The binder covered a patch of a MarR family transcriptional regulator from Actinomycetota, where a partly hydrophobic ridge lay between a charged loop and the target's C-terminal region.

Target sequence: MAAEQNEGVADDLLVAIQRLGRLMGSRQVSTRIAEAADAEISQQGVQILRSLLRHGELPIAGVAAAAHMDISAVSRQLRPLEEAGLVGRALSPQDGRVALVALTPQGRTVAERIRKVGLRHLEASLRGWTKSDQKQLAQLMSKLVDDMQHTSIEPTDG

Starting binder, 63 residues: SSPSIEEKYKALKRFLKTYRAEELSGEEISEALDILSESKDKYGEDEEFRRIRREFYRGLGDQ

Modelled complex:
């Protein structure tokens, strides 16, 4: 039946998603990131740098949301990042009441190196793929994230 | 079908008129930030966009 076929595909997708998550959090990936940074940065610090690179400057609560961290954890991680010269704080020029966290020029350089290592690894992994399949994968993954974000988890038997 | 960035931005504007930033979950804040970042190329010079982002950031900063 169509419902059973969909359940089988959904199981395959769930397994793939779980395996991808384990890979992205692995020691192998962490080692490549540390080498690219050429600096001692915690994994949480890396997530903060990635968030700031992607979104630009942010309030601490925005950093916490983007990096999937507690606000208190962000506050603790900001100190070593500031001491390393990778991030700074400033009041928003558009609203002086809002304190923003931003990459310094050195922080942007480090964040870009980290991003580039990830891109190189992904590009190498996809080398045997057609460009059409790569484009379709990117589109379908984006669609899946959008649909899951806007789908209720609670079951309803309406 | 996936919504366009125009549709996502329009939905975000309605959503942020309805809910204060302090009412949002971390996931909702992250989604809003994603949409604002994706929208910046098309709408970043728009005064409405800059105002919405500024007000959203102020709400986040008050937490």
């Amino acid at each position: 039946m169509a419902a059973e076929q969909n359940e089988g595909v959904a199981d395959d997708l769930l397994v793939a998603i779980q395996r991808l998550g384990r890979l992205m959090g692995s020691r192998q990936v962490s080692t490549r990131i540390a080498e690219a940074a050429d600096a001692e940065i915690s994994q949480q610090g890396v997530q903060i740098l990635r968030s700031l690179l992607r979104h630009g400057e942010l309030p601490i609560a925005g950093v916490a949301a983007a990096a999937h961290m507690d606000i208190s954890a962000v506050s603790r991680q900001l100190r070593p990042l500031e001491e390393a010269g990778l991030v700074g704080r400033a009041l928003s020029p558009q609203d002086g009441r809002v304190a923003l966290v931003a990459l310094t020029p050195q922080g942007r350089t480090v964040a870009e190196r980290i991003r580039k290592v990830g891109l190189r690894h992904l590009e190498a992994s996809l080398r045997g793929w057609t460009k059409s399949d790569q484009k379709q994968l990117a589109q379908l993954m984006s669609k899946l994230v959008d649909d899951m974000q806007h789908t209720s988890i609670e079951p309803t038997d309406g | 079908s996936s919504p366009s960035i125009e549709e996502k931005y329009k939905a975000l504007k309605r959503f942020l008129k309805t809910y204060r930033a302090e009412e949002l979950s971390g996931e909702e804040i992250s989604e809003a930030l994603d949409i604002l970042s994706e929208s910046k190329d098309k709408y970043g010079e728009d005064e409405e966009f800059r105002r919405i982002r500024r007000e959203f950031y102020r709400g986040l900063g008050d937490q």

The ridge included target Leu58, Pro59, Ala61, Gly62 and Ala65, with Arg54 and His55 beside it, and the loop carried Gln94, Asp95, Arg97 and Val98. All structures and binding effects described here were predicted by a model, not observed in experiments. Each step altered the best design so far, the incumbent. Substitutions always refer to the binder.

## Step 1: Positions 2 and 57

In Ser2Glu/Tyr57Trp, the serine had grazed target Lys143 and Asp146, and the tyrosine had rested on target Leu58 and Pro59. If tested, the variant was expected to come out behind the incumbent. The tryptophan additionally reached target Leu100, but the glutamate sat near target Asp146. Repulsion between the acids, or the larger ring, may have been responsible.

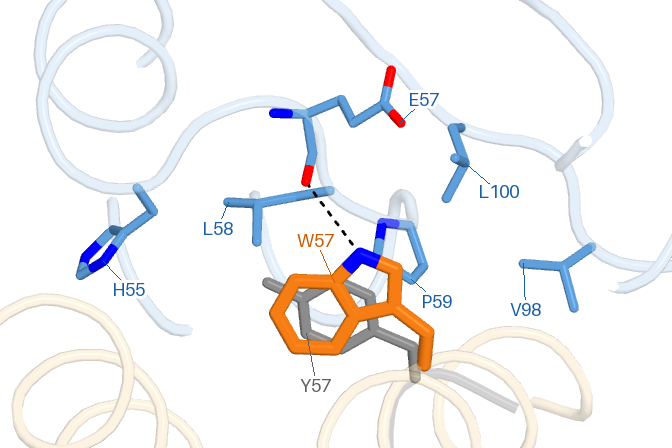
Tyr57Trp near target Leu58, Pro59 and Leu100, with the old side chain gray, the new one orange and target residues blue. The close-ups each come from a single predicted structure, whose polar contacts are dashed; the text counts only contacts that most of the models share.

## Step 2: Positions 34, 57 and 60

Asp34Phe/Tyr57Phe/Leu60Tyr replaced an aspartate paired with target Arg54, the tyrosine on the ridge, and a leucine against target Pro59 and Ala61. In simulations, the variant was predicted to bind far less favorably than the incumbent. It had no reliable placement. Losing a salt bridge and crowding the ridge were both plausible causes.

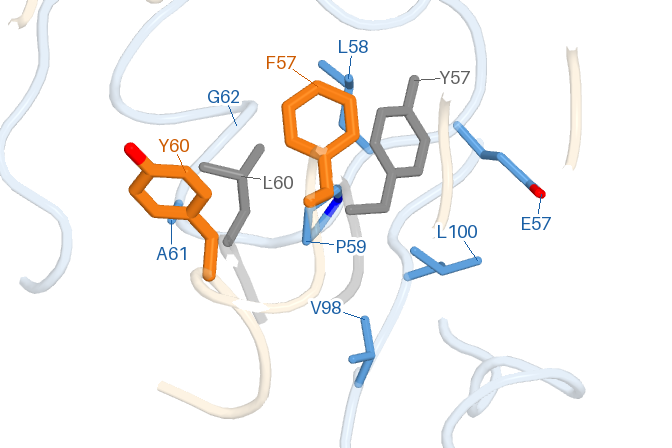
Tyr57Phe/Leu60Tyr near target Leu58, Pro59 and Ala61.

## Step 3: Positions 58 and 60

Arg58Ala/Leu60Arg changed that leucine and an arginine that paired with target Asp95 and lay on Val98, close to the like-charged Arg97. The pair was worth a look because it severely impaired predicted binding. The model could not settle on an arrangement. Alanine cannot form a salt bridge, and arginine probably suited the leucine's nonpolar site poorly.

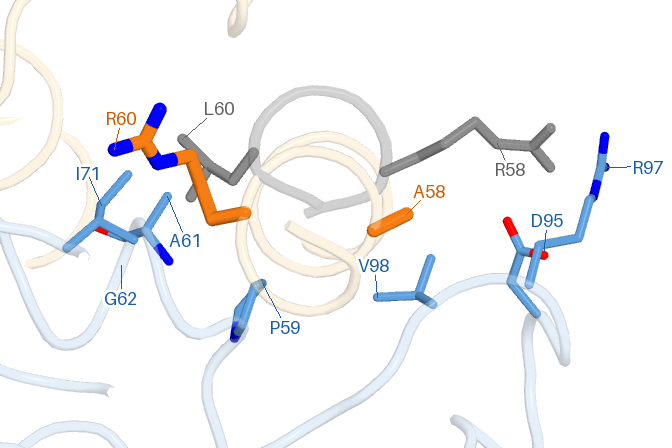
Arg58Ala/Leu60Arg laid onto the incumbent's pose, near target Pro59, Ala61, Asp95 and Val98.

## Step 4: Positions 38 and 54

Before Glu38Met/Arg54His, the glutamate only brushed target Arg54, while the binder's own Arg54 leaned on target Gln94 and Asp95. Predicted binding came out about equal to the incumbent's. The methionine found no lasting partner, and the histidine kept the loop contacts, suggesting that this packing did not require arginine.

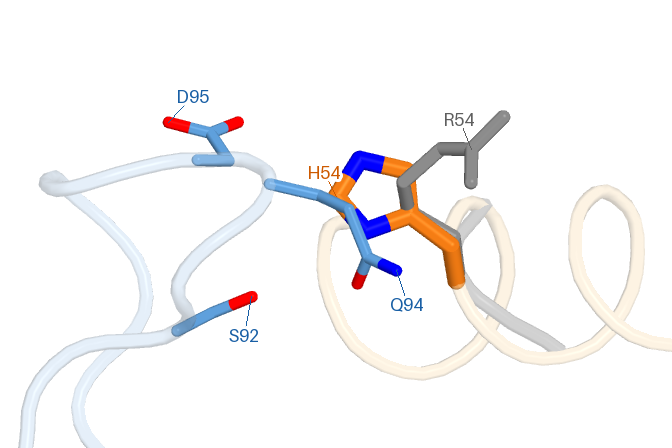
Arg54His beside target Gln94 and Asp95.

## Step 5: Positions 33, 54 and 57

Leu33Gln/Arg54Lys/Tyr57Asn altered the arginine on the loop, the tyrosine on the ridge, and a leucine that touched target His55, Leu58 and Gly62 and made a backbone hydrogen bond to that histidine. The set was predicted to be highly unfavorable for binding. No dependable pose emerged. Polar amides at 33 and 57 likely weakened the hydrophobic cover over target Leu58.

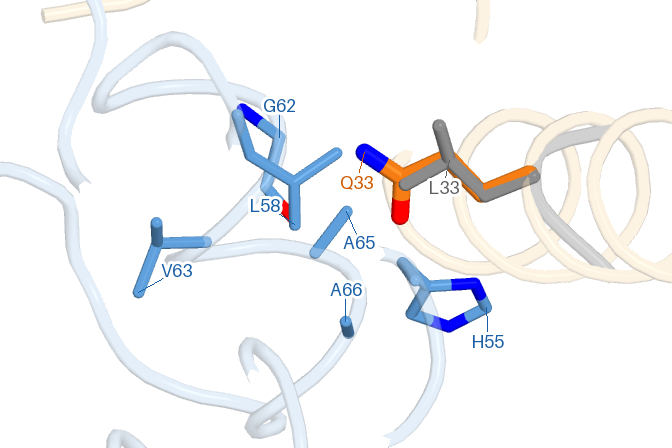
Leu33Gln laid onto the incumbent's pose, near target His55, Leu58 and Gly62.

## Step 6: Positions 31 and 37

In Glu31Arg/Ser37Thr, the glutamate had hydrogen-bonded to target His150 and the serine to target His55. The variant was expected to finish ahead of the incumbent, and both substitutions were carried forward. The arginine lay against target Gln149 and hydrogen-bonded to its backbone, while the threonine kept the bond to His55. Arginine's reach or threonine's extra methyl group may have improved the fit.

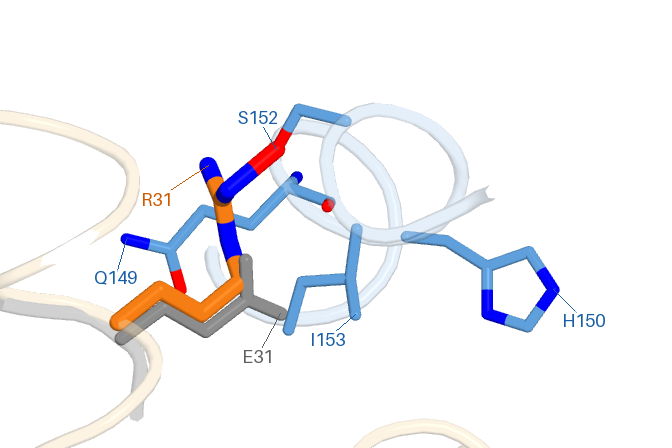
Glu31Arg near target Gln149 and His150.

## Step 7: Positions 15 and 19

Phe15Leu/Tyr19Phe changed two aromatic residues that had no persistent contact with the target. The variant was modelled as binding about as favorably as the incumbent. Neither replacement engaged the target, which probably explained the indifference.

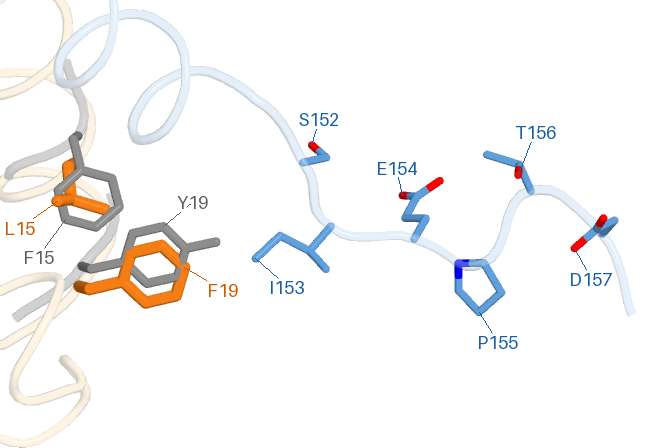
Phe15Leu/Tyr19Phe with target Ser152 through Asp157.

## Step 8: Positions 34, 38 and 57

Asp34Asn/Glu38Gln/Tyr57His replaced the ridge tyrosine and two acids that, in this incumbent, both paired with target Arg54. It greatly impaired predicted binding. The histidine still rested on target Leu58 and Pro59, but the amides only grazed target Arg54. Since they kept the acids' shapes, lost charge was a likely cause, though the histidine could have contributed.

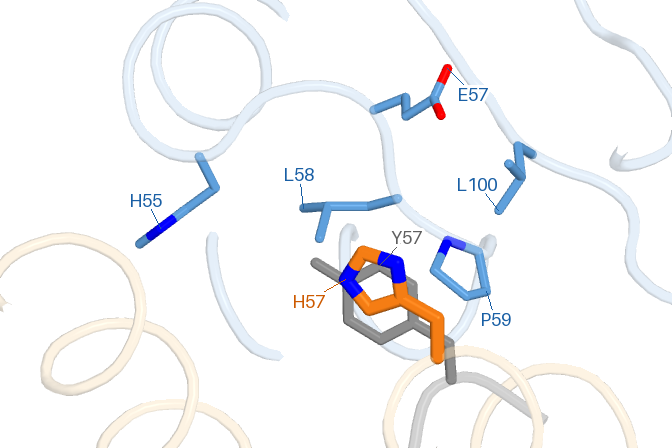
Tyr57His beside target Leu58 and Pro59.

## Step 9: Positions 15 and 31

Phe15Met/Arg31Lys exchanged the unengaged phenylalanine and the arginine on target Gln149. Computed binding came out roughly equal to the incumbent's. The methionine stayed unengaged, and the lysine lay against target Gln149 without the backbone hydrogen bond. That bond therefore seemed dispensable.

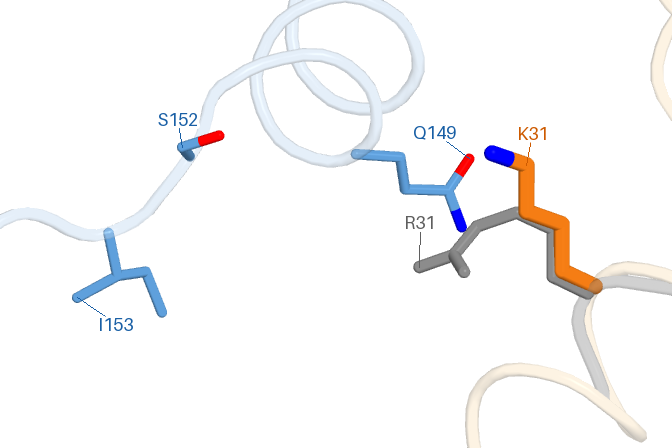
Arg31Lys beside target Gln149, Ser152 and Ile153.

## Step 10: Positions 28, 33 and 60

Glu28His/Leu33Arg/Leu60Phe replaced a glutamate with no steady partner and the leucines covering target Leu58 and Gly62, and Pro59 and Ala61, respectively. The combination was strongly unfavorable for predicted binding. The binder could not be placed with confidence. A charge at 33 or a rigid ring at 60 may have disrupted the close fit over the ridge.

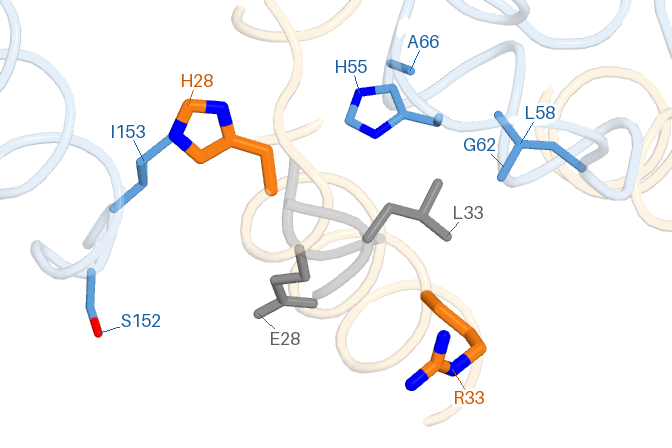
Glu28His/Leu33Arg near target Leu58, Gly62 and Ser152.

## Step 11: Positions 3 and 19

In Pro3Leu/Tyr19Ser, the proline had skimmed target Asp146 and His150, and the tyrosine had no regular partner. The variant was expected to finish about level with the incumbent. Neither new residue held a contact, and binder Gln63 left target Ala61. All these positions appeared peripheral.

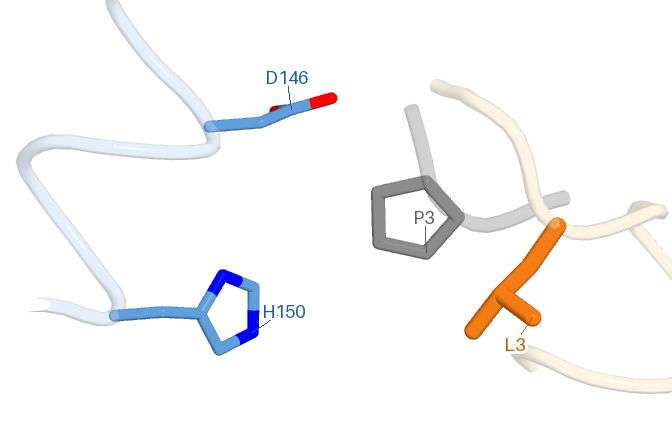
Pro3Leu near target Asp146 and His150.

## Step 12: Positions 18 and 58

Thr18Tyr/Arg58Gln altered a threonine with no stable target contact and the arginine paired with target Asp95. In simulations of the complex, the variant was predicted to bind less favorably than the incumbent. The tyrosine found no partner, and binder Gln63 again left target Ala61. The new glutamine hydrogen-bonded to target Asp95 and touched Val98, but a neutral bond was perhaps a poor substitute for a salt bridge.

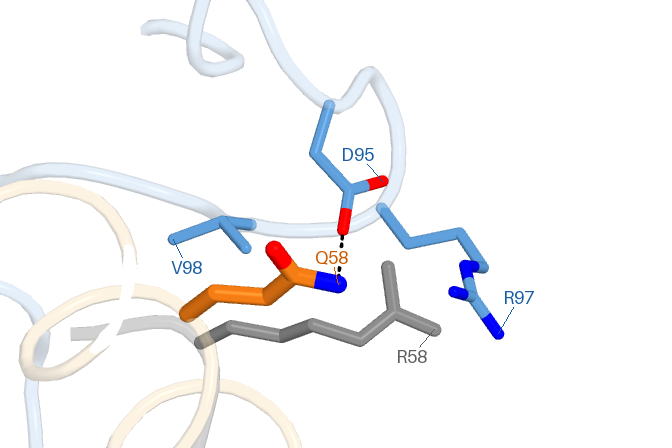
Arg58Gln beside target Asp95, Arg97 and Val98.

## Step 13: Positions 1 and 2

Before Ser1Glu/Ser2Lys, the first serine brushed target Lys143 and the second rested on target Asp146. The pair scarcely moved predicted binding. The glutamate stayed free and the lysine formed a salt bridge with target Asp146, while binder Glu38 and Arg58 lost theirs. Gains and losses may have cancelled.

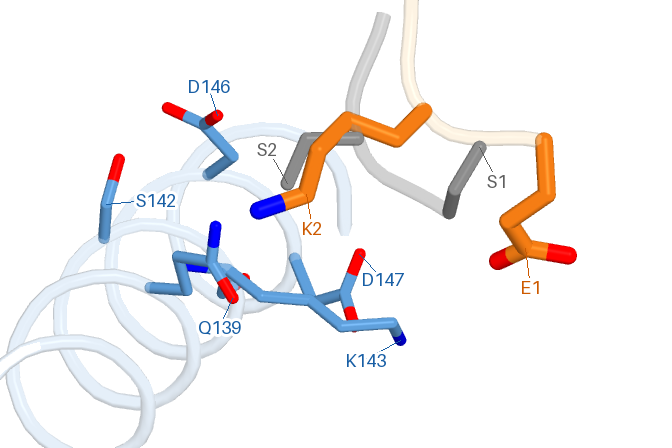
Ser1Glu/Ser2Lys near target Lys143 and Asp146.

## Step 14: Positions 31, 37 and 57

Arg31Glu/Thr37Asn/Tyr57Phe changed the residues contacting target Gln149, His55 and the Leu58–Pro59 pair, respectively. Predicted binding came out weaker than for the incumbent. The glutamate returned to target His150, the asparagine bonded to the backbone of target Arg54 instead of His55, and binder Glu38 lost its salt bridge. The phenylalanine kept the ridge contacts, so undoing the substitutions of step 6 seemed the likelier cause.

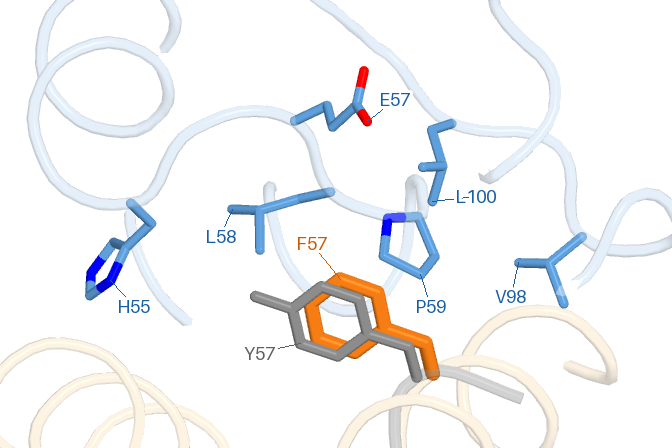
Tyr57Phe beside target Leu58 and Pro59.

## Step 15: Positions 9, 28 and 30

Tyr9Trp/Glu28Gln/Ser30Ala replaced two residues without steady target contacts and a serine against target Ala65. The set was predicted to be favorable for binding, and all three were carried forward. The tryptophan stayed off the target, the glutamine grazed target Ser152 and Ile153, and the alanine remained on Ala65. Binder Phe15 now met target Ser152 and binder Thr37 met target Arg54, while binder Arg31 no longer packed on target Gln149. Alanine favors helices and suits a nonpolar neighbor, so the binder may have settled better, but no substitution could be credited alone.

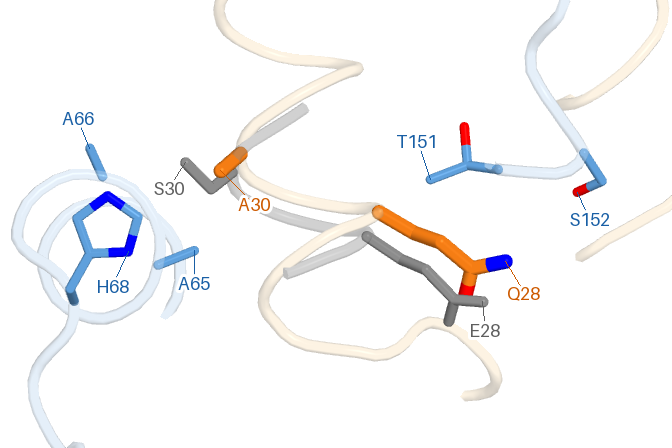
Glu28Gln/Ser30Ala near target Ala65 and Ser152.

## Step 16: Positions 26, 57 and 60

In Gly26Ala/Tyr57Leu/Leu60Ile, the glycine had skimmed target Ala65, and the other two had covered target Leu58, Pro59 and Ala61. The variant was expected to come out about level with the incumbent. The alanine still only skimmed, and both branched residues packed on target Pro59 alone. Elsewhere, binder Ser2 and Leu33 gained target Lys143 and His55, respectively, and binder Glu38 approached the like-charged target Asp146. Aliphatic cover of the proline apparently sufficed.

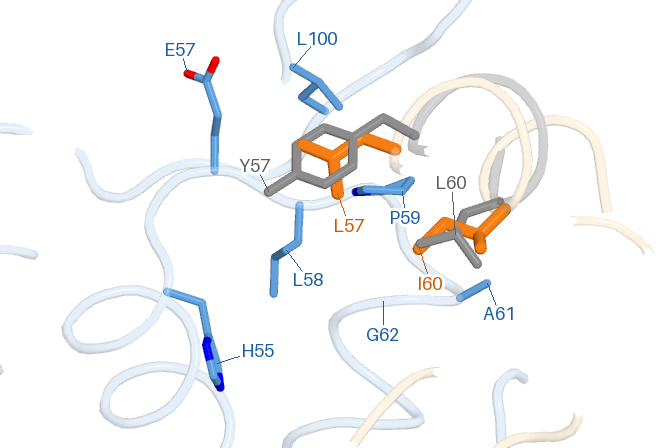
Tyr57Leu/Leu60Ile near target Leu58, Pro59 and Ala61.

## Step 17: Positions 34, 54 and 58

Asp34Tyr/Arg54Tyr/Arg58Tyr replaced the aspartate paired with target Arg54, the arginine on target Gln94, and the arginine paired with target Asp95. The variant's computed binding was less favorable than the incumbent's. Binder Tyr34 lay on target Arg54 and His55, Tyr54 spread over the loop and hydrogen-bonded to target Asp95, and Tyr58 kept only target Val98. Binder Phe15 also left target Ser152. The added packing apparently failed to repay the lost salt bridges.

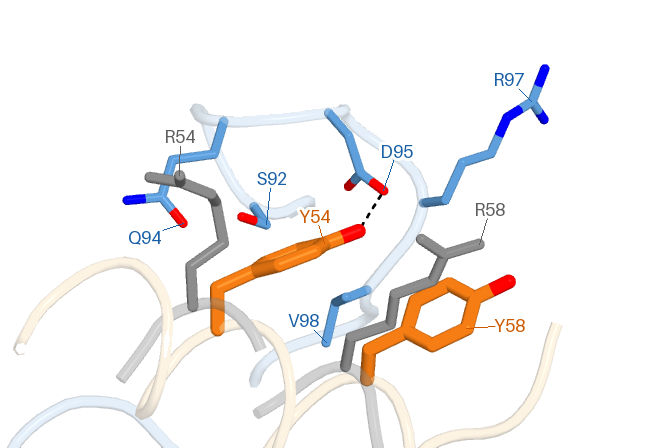
Arg54Tyr/Arg58Tyr near target Gln94, Asp95 and Val98.

## What the target wanted

The best design was that of step 15, carrying Tyr9Trp/Glu28Gln/Ser30Ala/Glu31Arg/Ser37Thr. It was predicted to bind far better than the start, with a confidently modelled interface.

Final binder: SSPSIEEKWKALKRFLKTYRAEELSGEQIARALDILTESKDKYGEDEEFRRIRREFYRGLGDQ

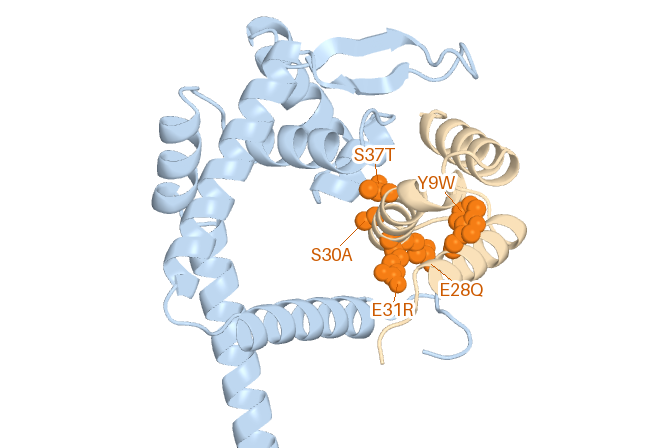
The final complex, with the target pale blue, the binder pale orange and side chains differing from the start as orange spheres.

In that model, the binder's first helix lay along target Ser152 to Pro155, and binder Lys8 and Arg31 paired with target Asp146. Positions 1 to 3 and 19 had tolerated change, as had 15 before it met the target.

Most substitutions came in groups, so preferences at single positions remained inferences. The predictions favored hydrophobic cover of the ridge: leucine at binder position 33, tyrosine or leucine at 57, and leucine or isoleucine at 60, with Ile29 and Ala30 against target Ala65. Around it they favored an acid at 34 facing target Arg54, supported by Glu38, arginine at 58 facing target Asp95, threonine at 37 beside target His55, and arginine or lysine at 31. They argued against polar or charged residues at 33, small polar ones at 57, aromatic rings or arginine at 60, and any trade of the charges at 34 and 58 for neutral side chains.